Side-chain substitutions in a nanobody directed at a DUF1830 protein

The target is a DUF1830 domain-containing protein from Cyanophyceae: MFSSCPSNCPENILCSYTNHTQKVQIGRISNVTNWYLERVIFPGQRLVFEAPPQAELEIYTSSFSSAILAERIRCEQLEC

The starting binder is a nanobody (VHH): QVQLVESGGGLVQAGGSLRLSCAASGITISRYYMGWYRQAPGKERELVAGINGIDGSIYYADSVKGRFTISRDNAKNTVYLQMNSLKPEDTAVYYCAALRLADDYPYYWGQGTQVTVSS

A model of the two together, with the target as the first chain:
């Protein structure tokens, strides 16, 4: 599904992240000006998205009443 | 002021069916990831089924695929779990959950509804 980048993003790279856990995760990118992504990633789901290489994907997991930051990954490390 | 209220649980014989409902107030379910979880005595809570409120994508745990169906009615602000071909192993308290990272409390839970499947 090609839904992550507004038009004309030539610096973006194609990224892939897979939730290898049995818990729901939320992926978030908020460290790039005017660029934002938030997606739920079900267990076993592979998220494919385009992002600037300097973007950092934050992975949150649930703890009943809150979301806990479990990982922060530079998107250049997720390039397909 | 967010409230999730589960209903539809009960006692049923193996092979039977139940339909769970989760009526939401204080949130709009089409803006949330909605999930059904279950917890049997002495076990950890496990994700059973989930639906992305924004795009409608659906997840099922392997143990329930082909037997359970998650659905929603946005006009009633309600999520459903149709449970068919029930097994004693499905006995648990079933919880509705809502998740959205942008909220002050990104994860909401209902109080649960008991499902008991007799052999």
């Amino acid at each position: 599904m090609f839904s992550s980048c507004p038009s004309n993003c030539p610096e973006n790279i194609l990224c892939s992240y897979t939730n290898h856990t049995q818990k729901v995760q939320i992926g978030r990118i908020s460290n790039v000006t005017n660029w934002y992504l938030e997606r739920v990633i079900f267990p076993g789901q592979r998220l494919v998205f385009e992002a600037p290489p300097q973007a950092e994907l934050e992975i949150y997991t649930s703890s009943f009443s809150s979301a806990i930051l479990a990982e922060r990954i530079r998107c250049e490390q997720l390039e397909c | 002021q967010v409230q999730l209220v589960e209903s539809g649980g009960g006692l049923v014989q193996a092979g039977g069916s139940l339909r769970l409902s989760c009526a939401a107030s204080g949130i709009t379910i089409s803006r949330y990831y909605m999930g059904w979880y279950r917890q049997a005595p002495g076990k950890e809570r496990e994700l059973v089924a989930g639906i992305n409120g924004i795009d409608g994508s659906i997840y099922y745990a392997d143990s329930v695929k082909g037997r359970f169906t998650i659905s929603r009615d946005n006009a009633k602000n309600t999520v459903y779990l149709q449970m068919n071909s029930l097994k004693p192993e499905d006995t648990a308290v079933y919880y509705c959950a809502a998740l959205r990272l942008a909220d002050d409390y990104p994860y909401y839970w209902g109080q649960g509804t008991q499902v008991t499947v007799s052999s």

Both chains are numbered sequentially, without an antibody numbering scheme. The site combines strand residues of the target, including Ile26, Glu38, Val40 and Tyr60, with loops bearing Val24, Phe42, Pro43 and Phe64. All structures and binding outcomes here are computed, and none comes from an experiment.

Initially, the binder's Tyr33 (CDR1) lies on target Val40, and its Tyr59 (CDR2) on Phe42 and Pro43. In CDR3, Leu99 and Leu101 meet target Ile26, and Tyr107 meets Ser62 and Phe64. Framework residues Arg45 and Trp109 also contact Phe64. Each candidate carries substitutions in the binder and is compared with the incumbent, the best design up to that point.

The first candidate combines Tyr59Leu and Leu101Phe, and its predicted binding is inferior to that of the starting design. Tyr59 had covered target Phe42 and Pro43, while Leu101 lay against Ile26, Glu38 and Tyr60. The candidate has no reliable docked arrangement. Either the lost ring at 59 or the added bulk at 101 could be responsible.

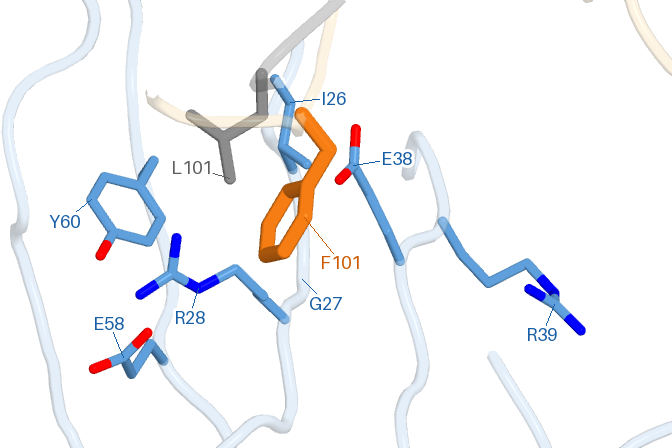
Leu101Phe laid onto the earlier design's pose near target Ile26, Glu38 and Tyr60, with the old side chain gray, the new one orange and target residues blue. The close-ups each come from a single predicted structure, whose polar contacts are dashed; the discussion ignores those that don't recur across predictions.

For Tyr107Asn, the predicted outcome is a loss of affinity. The tyrosine had rested on target Ser62 and Phe64, and the variant cannot be placed with confidence. A short polar amide is probably a poor replacement for a broad ring against this loop.

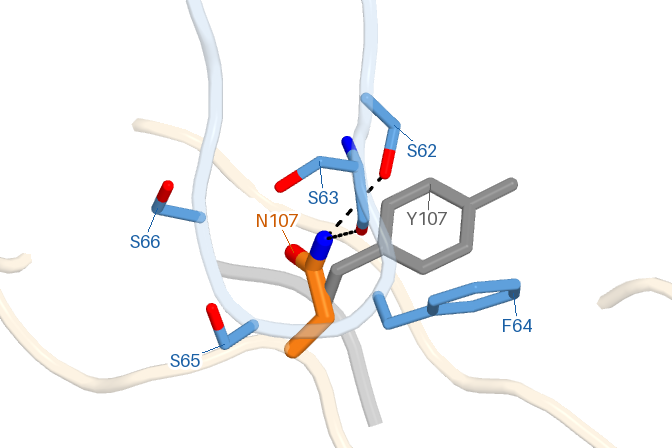
Tyr107Asn beside target Ser62, Phe64 and Ser65.

The modelled consequence of Pro106Tyr is strengthened binding. The CDR3 proline made no consistent contact, whereas the tyrosine reaches target Ser65. Elsewhere, binder Tyr105 gains a hydrogen bond to Glu38, Tyr33 picks up Val24, and Leu101 picks up Val40. Removing proline's backbone constraint may let the loop settle differently. This candidate becomes the incumbent.

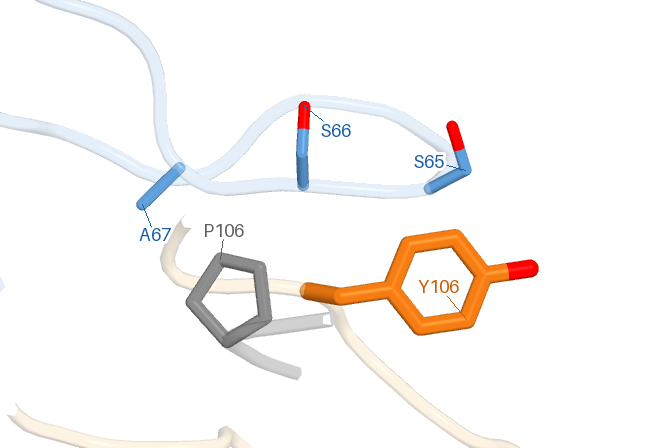
Pro106Tyr beside target Ser65, Ser66 and Ala67.

In the model, Tyr33Asp with Asn52Asp probably impairs recognition of the target severely. In the incumbent, Tyr33 contacts target Val24 and Phe42, and Asn52 in CDR2 contacts Val40. No dependable pose emerges for the pair. Burying carboxylates against this hydrophobic patch would be costly, although the share of each substitution is unknown.

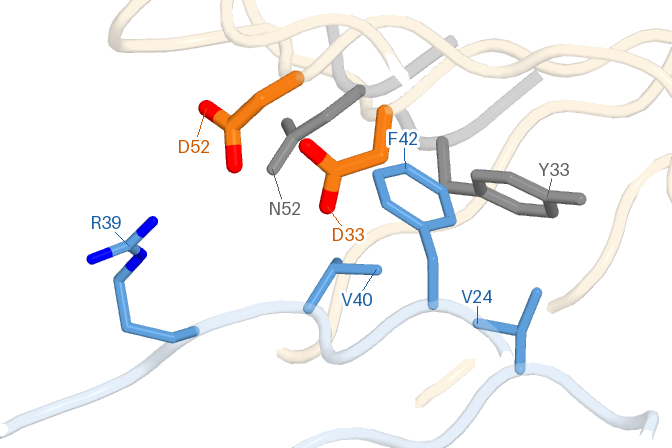
Tyr33Asp and Asn52Asp near target Val24, Val40 and Phe42.

Ser57Ala with Tyr107Met appears to have no effect on predicted binding. Alanine in CDR2 firms up a marginal contact with target Phe42. Tyr107 had lain along Ser62, Ser65 and Ser66 with a backbone hydrogen bond to Ser65, and methionine only grazes that loop. Binder Tyr106 loses Ser65, while Arg45 and Trp109 gain contact with Phe64. Gains and losses may cancel, and the incumbent stays.

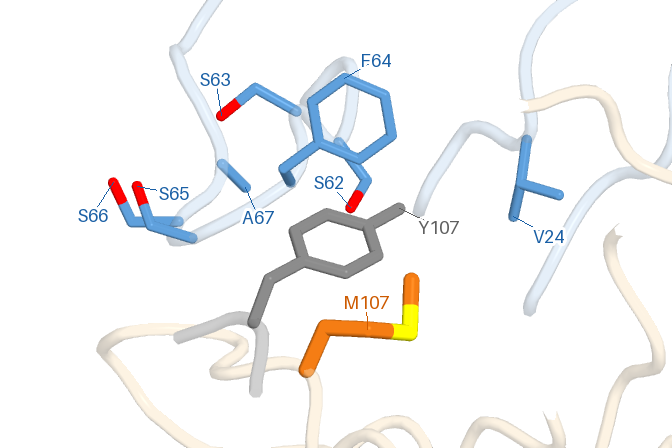
Tyr107Met against the target segment from Ser62 to Ala67.

When introduced into the incumbent, Tyr107Arg greatly impairs computed binding. The ring's contacts with the target's serine-rich loop give way to an uncertain placement of the binder. That loop has no acidic side chain to pair with arginine, which may explain why a charge fares badly here.

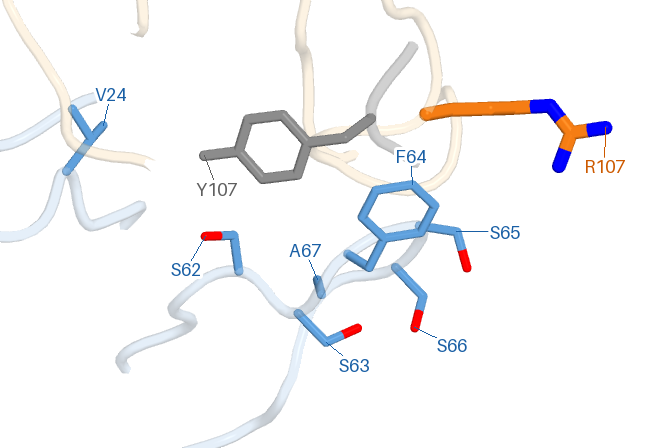
Tyr107Arg near target Ser62, Phe64, Ser65 and Ser66.

Set against the incumbent, the Ala102Asn variant is predicted to bind better. Both residues make a backbone hydrogen bond from CDR3 to target Glu38, and the only other change is that binder Tyr106 loses Ser65. These contacts do not account for the gain. Asn102 is carried forward alongside Tyr106.

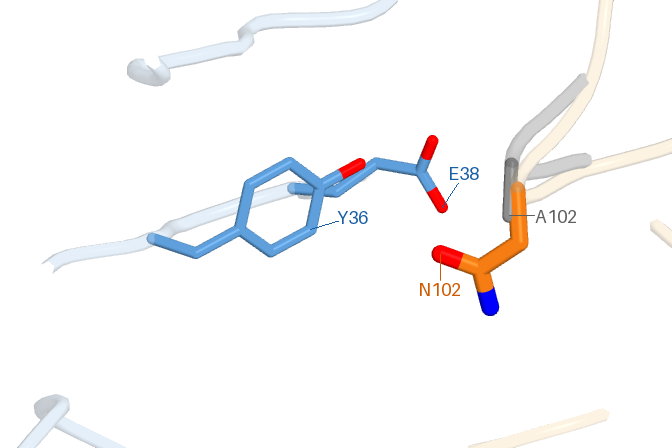
Ala102Asn beside target Tyr36 and Glu38.

Tyr33Phe with Tyr105Ser gives a large predicted loss of affinity. Tyr33 had covered target Val24, Val40 and Phe42. Tyr105, in CDR3, had packed among Ile26, Arg28, Glu38, Tyr60 and Ala67, hydrogen bonding to Glu38 and to the backbone of Ala67. The candidate finds no convincing pose. Serine removes far more than phenylalanine does, but the two effects are not separated.

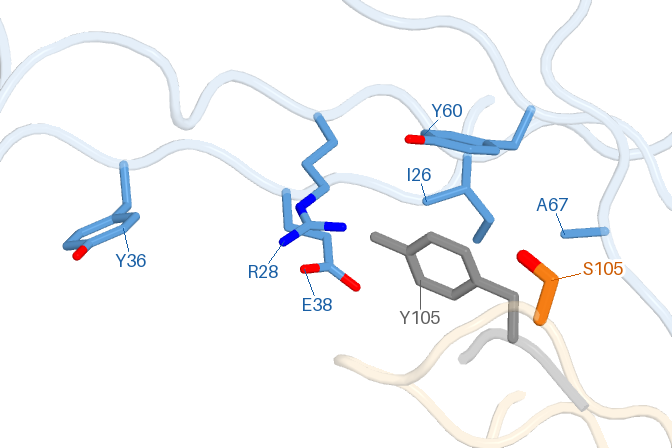
Tyr105Ser among target Ile26, Arg28, Glu38, Tyr60 and Ala67.

The expected consequence of Tyr105Phe with Tyr106Thr is greatly weakened binding. Phenylalanine keeps the packing on target Ile26, Arg28, Tyr60 and Ala67, but loses Glu38 and the backbone bond to Ala67. Position 106 makes only glancing contact with Ser65 as either residue. The missing hydrogen bonds are a plausible cause, though threonine could also alter the loop.

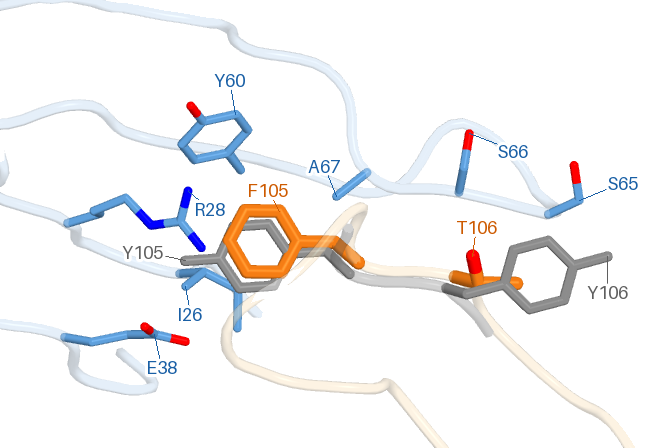
Tyr105Phe and Tyr106Thr near target Ile26, Glu38, Tyr60, Ser65 and Ala67.

According to the model, Tyr33Asn probably impairs recognition of the target. Asparagine still touches target Val40 and Phe42 but no longer reaches Val24. Binder Asn52 exchanges its packing on Val40 for a hydrogen bond to that residue's backbone. The new bond apparently does not make up for the reduced hydrophobic coverage.

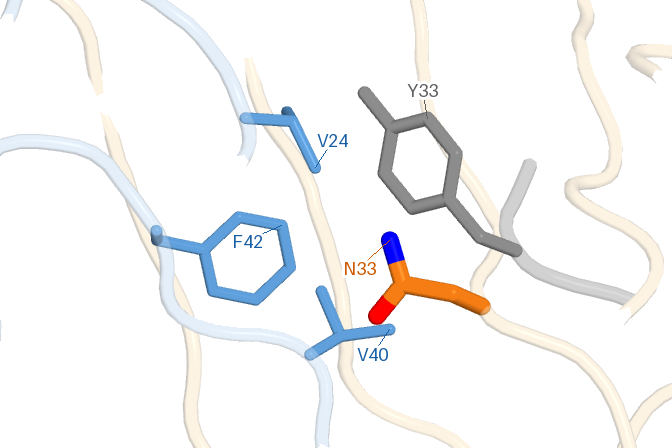
Tyr33Asn facing target Val24, Val40 and Phe42.

Tyr59Asn appears to impair predicted binding severely. The tyrosine had lain on target Phe42 and Pro43, and without it the binder's position becomes uncertain. Aromatic rings pack well against both phenylalanine and proline. A need for such a ring would fit this result and the earlier candidate containing Leu59.

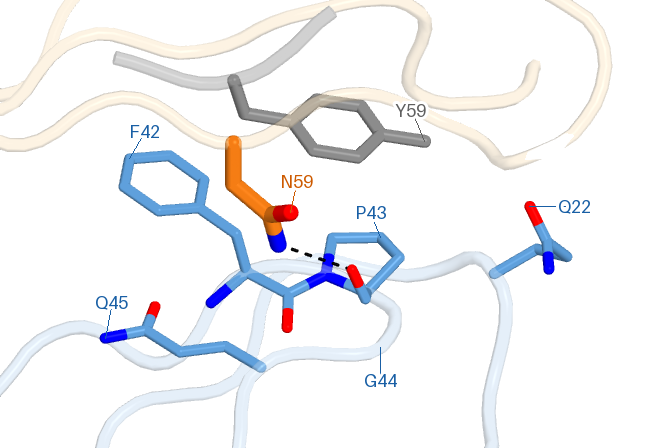
Tyr59Asn beside target Phe42 and Pro43.

Placed in the incumbent, Tyr105Gly sharply reduces modelled binding. Glycine retains the backbone hydrogen bond with target Ala67, but all the side-chain contacts disappear, including the bond to Glu38. Binder Tyr33 also loses Val24, and Asn52 loses Val40. The backbone bond alone seems insufficient, and the side chain may help seat the other loops.

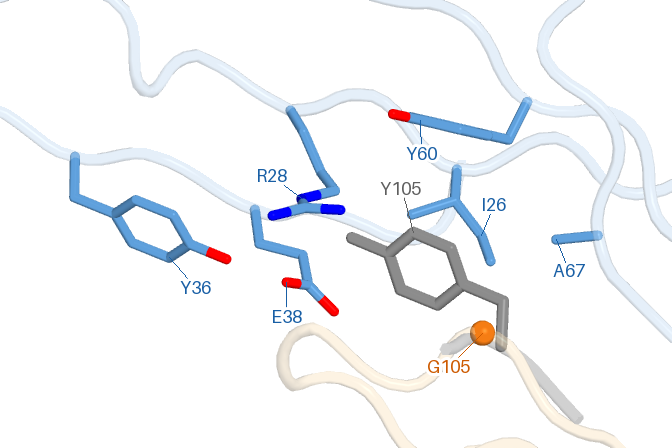
Tyr105Gly among target Ile26, Arg28, Glu38, Tyr60 and Ala67.

The variant with Asn52Ser and Tyr107Phe is compared with the incumbent, and its computed binding is superior. Serine keeps the contact with target Val40. Phenylalanine retains Ser62, Ser66 and the backbone bond with Ser65, and packs against Ser65 in place of Phe64. Binder Ile54 in CDR2 gains Glu38 and Arg39, while Leu101 loses Val40. A smaller residue at 52 may let CDR2 approach more closely, but neither substitution can be credited alone. Both enter the incumbent.

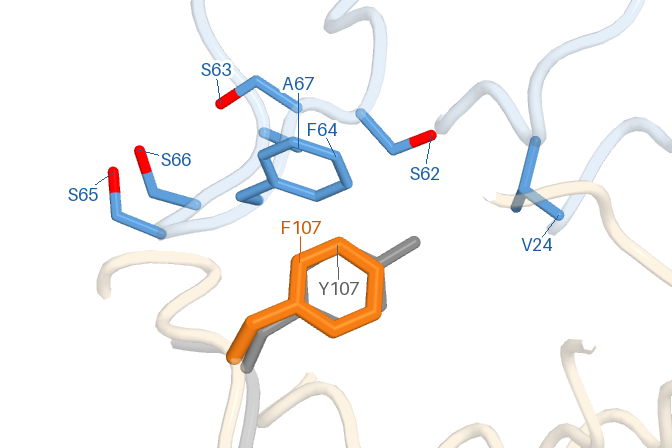
Tyr107Phe near target Ser62, Phe64, Ser65 and Ser66.

For Tyr105Phe alone, the prediction is a large loss of affinity. The ring still packs on target Ile26, Glu38, Tyr60 and Ala67, adds Arg28, and keeps its backbone bond, but the hydrogen bond to Glu38 is gone. Binder Ile54 also loses Glu38, and Phe107 loses Ser66. Since only a hydroxyl is removed, its pairing with the carboxylate is probably central, in keeping with the serine and glycine variants.

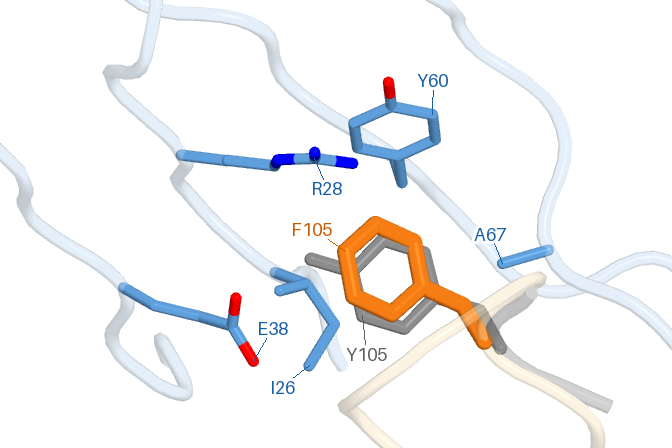
Tyr105Phe near target Ile26, Arg28, Glu38 and Tyr60.

In the current incumbent, the modelled consequence of Tyr33Asn is much weaker binding. Asparagine now holds only target Val40, giving up both Val24 and Phe42. Binder Arg45 loses Phe64, Ser52 loses Val40, and Ile54 loses Glu38. The penalty exceeds that in the earlier background, perhaps because Ser52 does not supply the hydrogen bond that Asn52 formed.

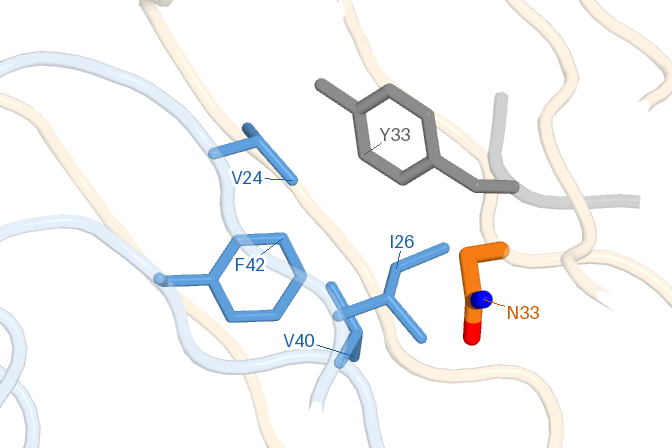
Tyr33Asn near target Val24, Ile26, Val40 and Phe42.

By the model's estimate, Asn102Leu with Tyr105Phe probably impairs recognition to a large degree. In this incumbent, Asn102 hydrogen bonds to target Tyr36 and, through its backbone, to Glu38, whereas leucine only brushes Glu38. Phe105 again lacks the bond to Glu38. Binder Leu101 gains Ile26, but Arg45, Ile54 and Phe107 all shed contacts. Tyr105Phe produces a large loss by itself, so the leucine need not be at fault.

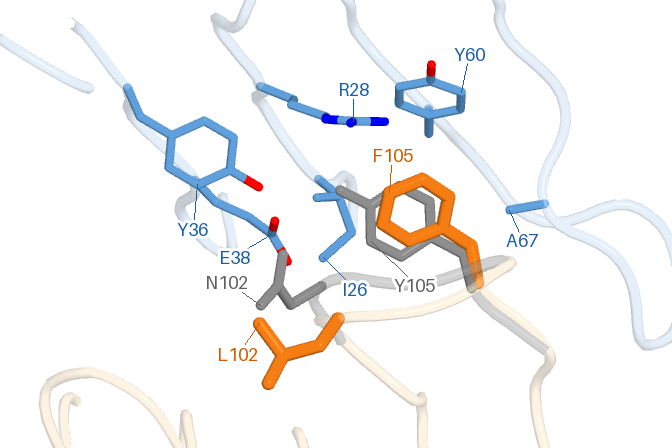
Tyr105Phe and Asn102Leu near target Ile26, Tyr36, Glu38 and Tyr60.

Asn102Leu alone appears to leave predicted binding unchanged. With Tyr105 present, leucine keeps the backbone bond to target Glu38 and packs against Tyr36 and Glu38. This packing seems an even trade for the hydrogen bond to Tyr36, suggesting that a medium-sized side chain serves here whether polar or not. The incumbent keeps Asn102.

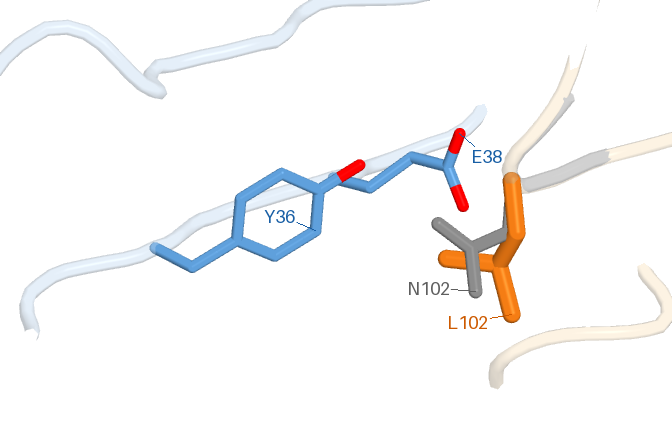
Asn102Leu beside target Tyr36 and Glu38.

When introduced into the incumbent, Leu101Met has no appreciable effect on computed binding. Leucine by now makes only slight contact with target Ile26, Glu38 and Val40, and the longer, flexible methionine packs against each. Binder Phe107 gains Ser63, while Ile54 loses Arg39. The closer packing brings no net benefit, and Leu101 is retained.

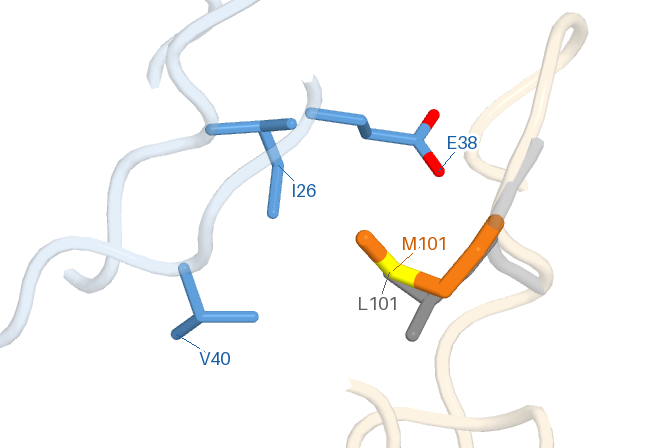
Leu101Met near target Ile26, Glu38 and Val40.

The best design overall carries Asn52Ser, Ala102Asn, Pro106Tyr and Tyr107Phe. Its predicted binding is far better than that of the starting nanobody, with moderate confidence in the modelled interface.

Its sequence is: QVQLVESGGGLVQAGGSLRLSCAASGITISRYYMGWYRQAPGKERELVAGISGIDGSIYYADSVKGRFTISRDNAKNTVYLQMNSLKPEDTAVYYCAALRLNDDYYFYWGQGTQVTVSS

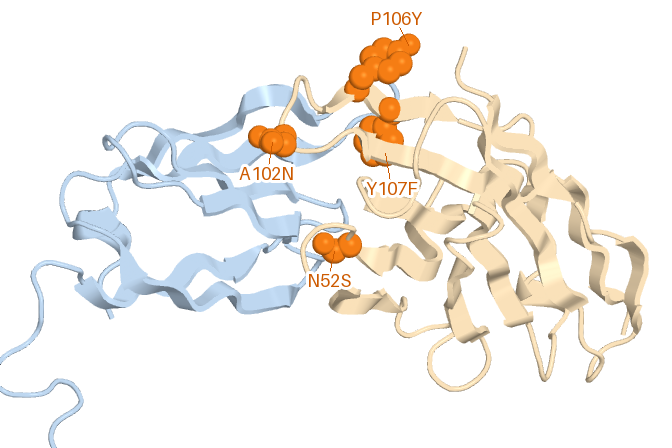
The final complex, with the target pale blue, the binder pale orange and the side chains that differ from the start as orange spheres.

The predictions favor a binder whose interface is carried by aromatic side chains. The clearest preference is for tyrosine at 105, with its ring against target Ile26, Tyr60 and Ala67 and its hydroxyl bonded to Glu38. Tyr33 covers the hydrophobic patch of Val24, Val40 and Phe42, and Tyr59 covers Phe42 and Pro43. At 107, a large uncharged residue suits the target's Ser62 to Ser66 loop, and the tyrosine hydroxyl is dispensable, at least alongside Ser52. Framework Arg45 and Trp109 contact Phe64 but are not tested by substitution.

Around these positions, the predictions favor tyrosine over proline at 106, asparagine or leucine at 102, and leucine or methionine at 101. Serine at 52 is supported only together with Phe107. They disfavor small polar residues in place of the rings at 33, 59 and 107, arginine at 107, paired aspartates at 33 and 52, and every tested replacement of Tyr105, even phenylalanine.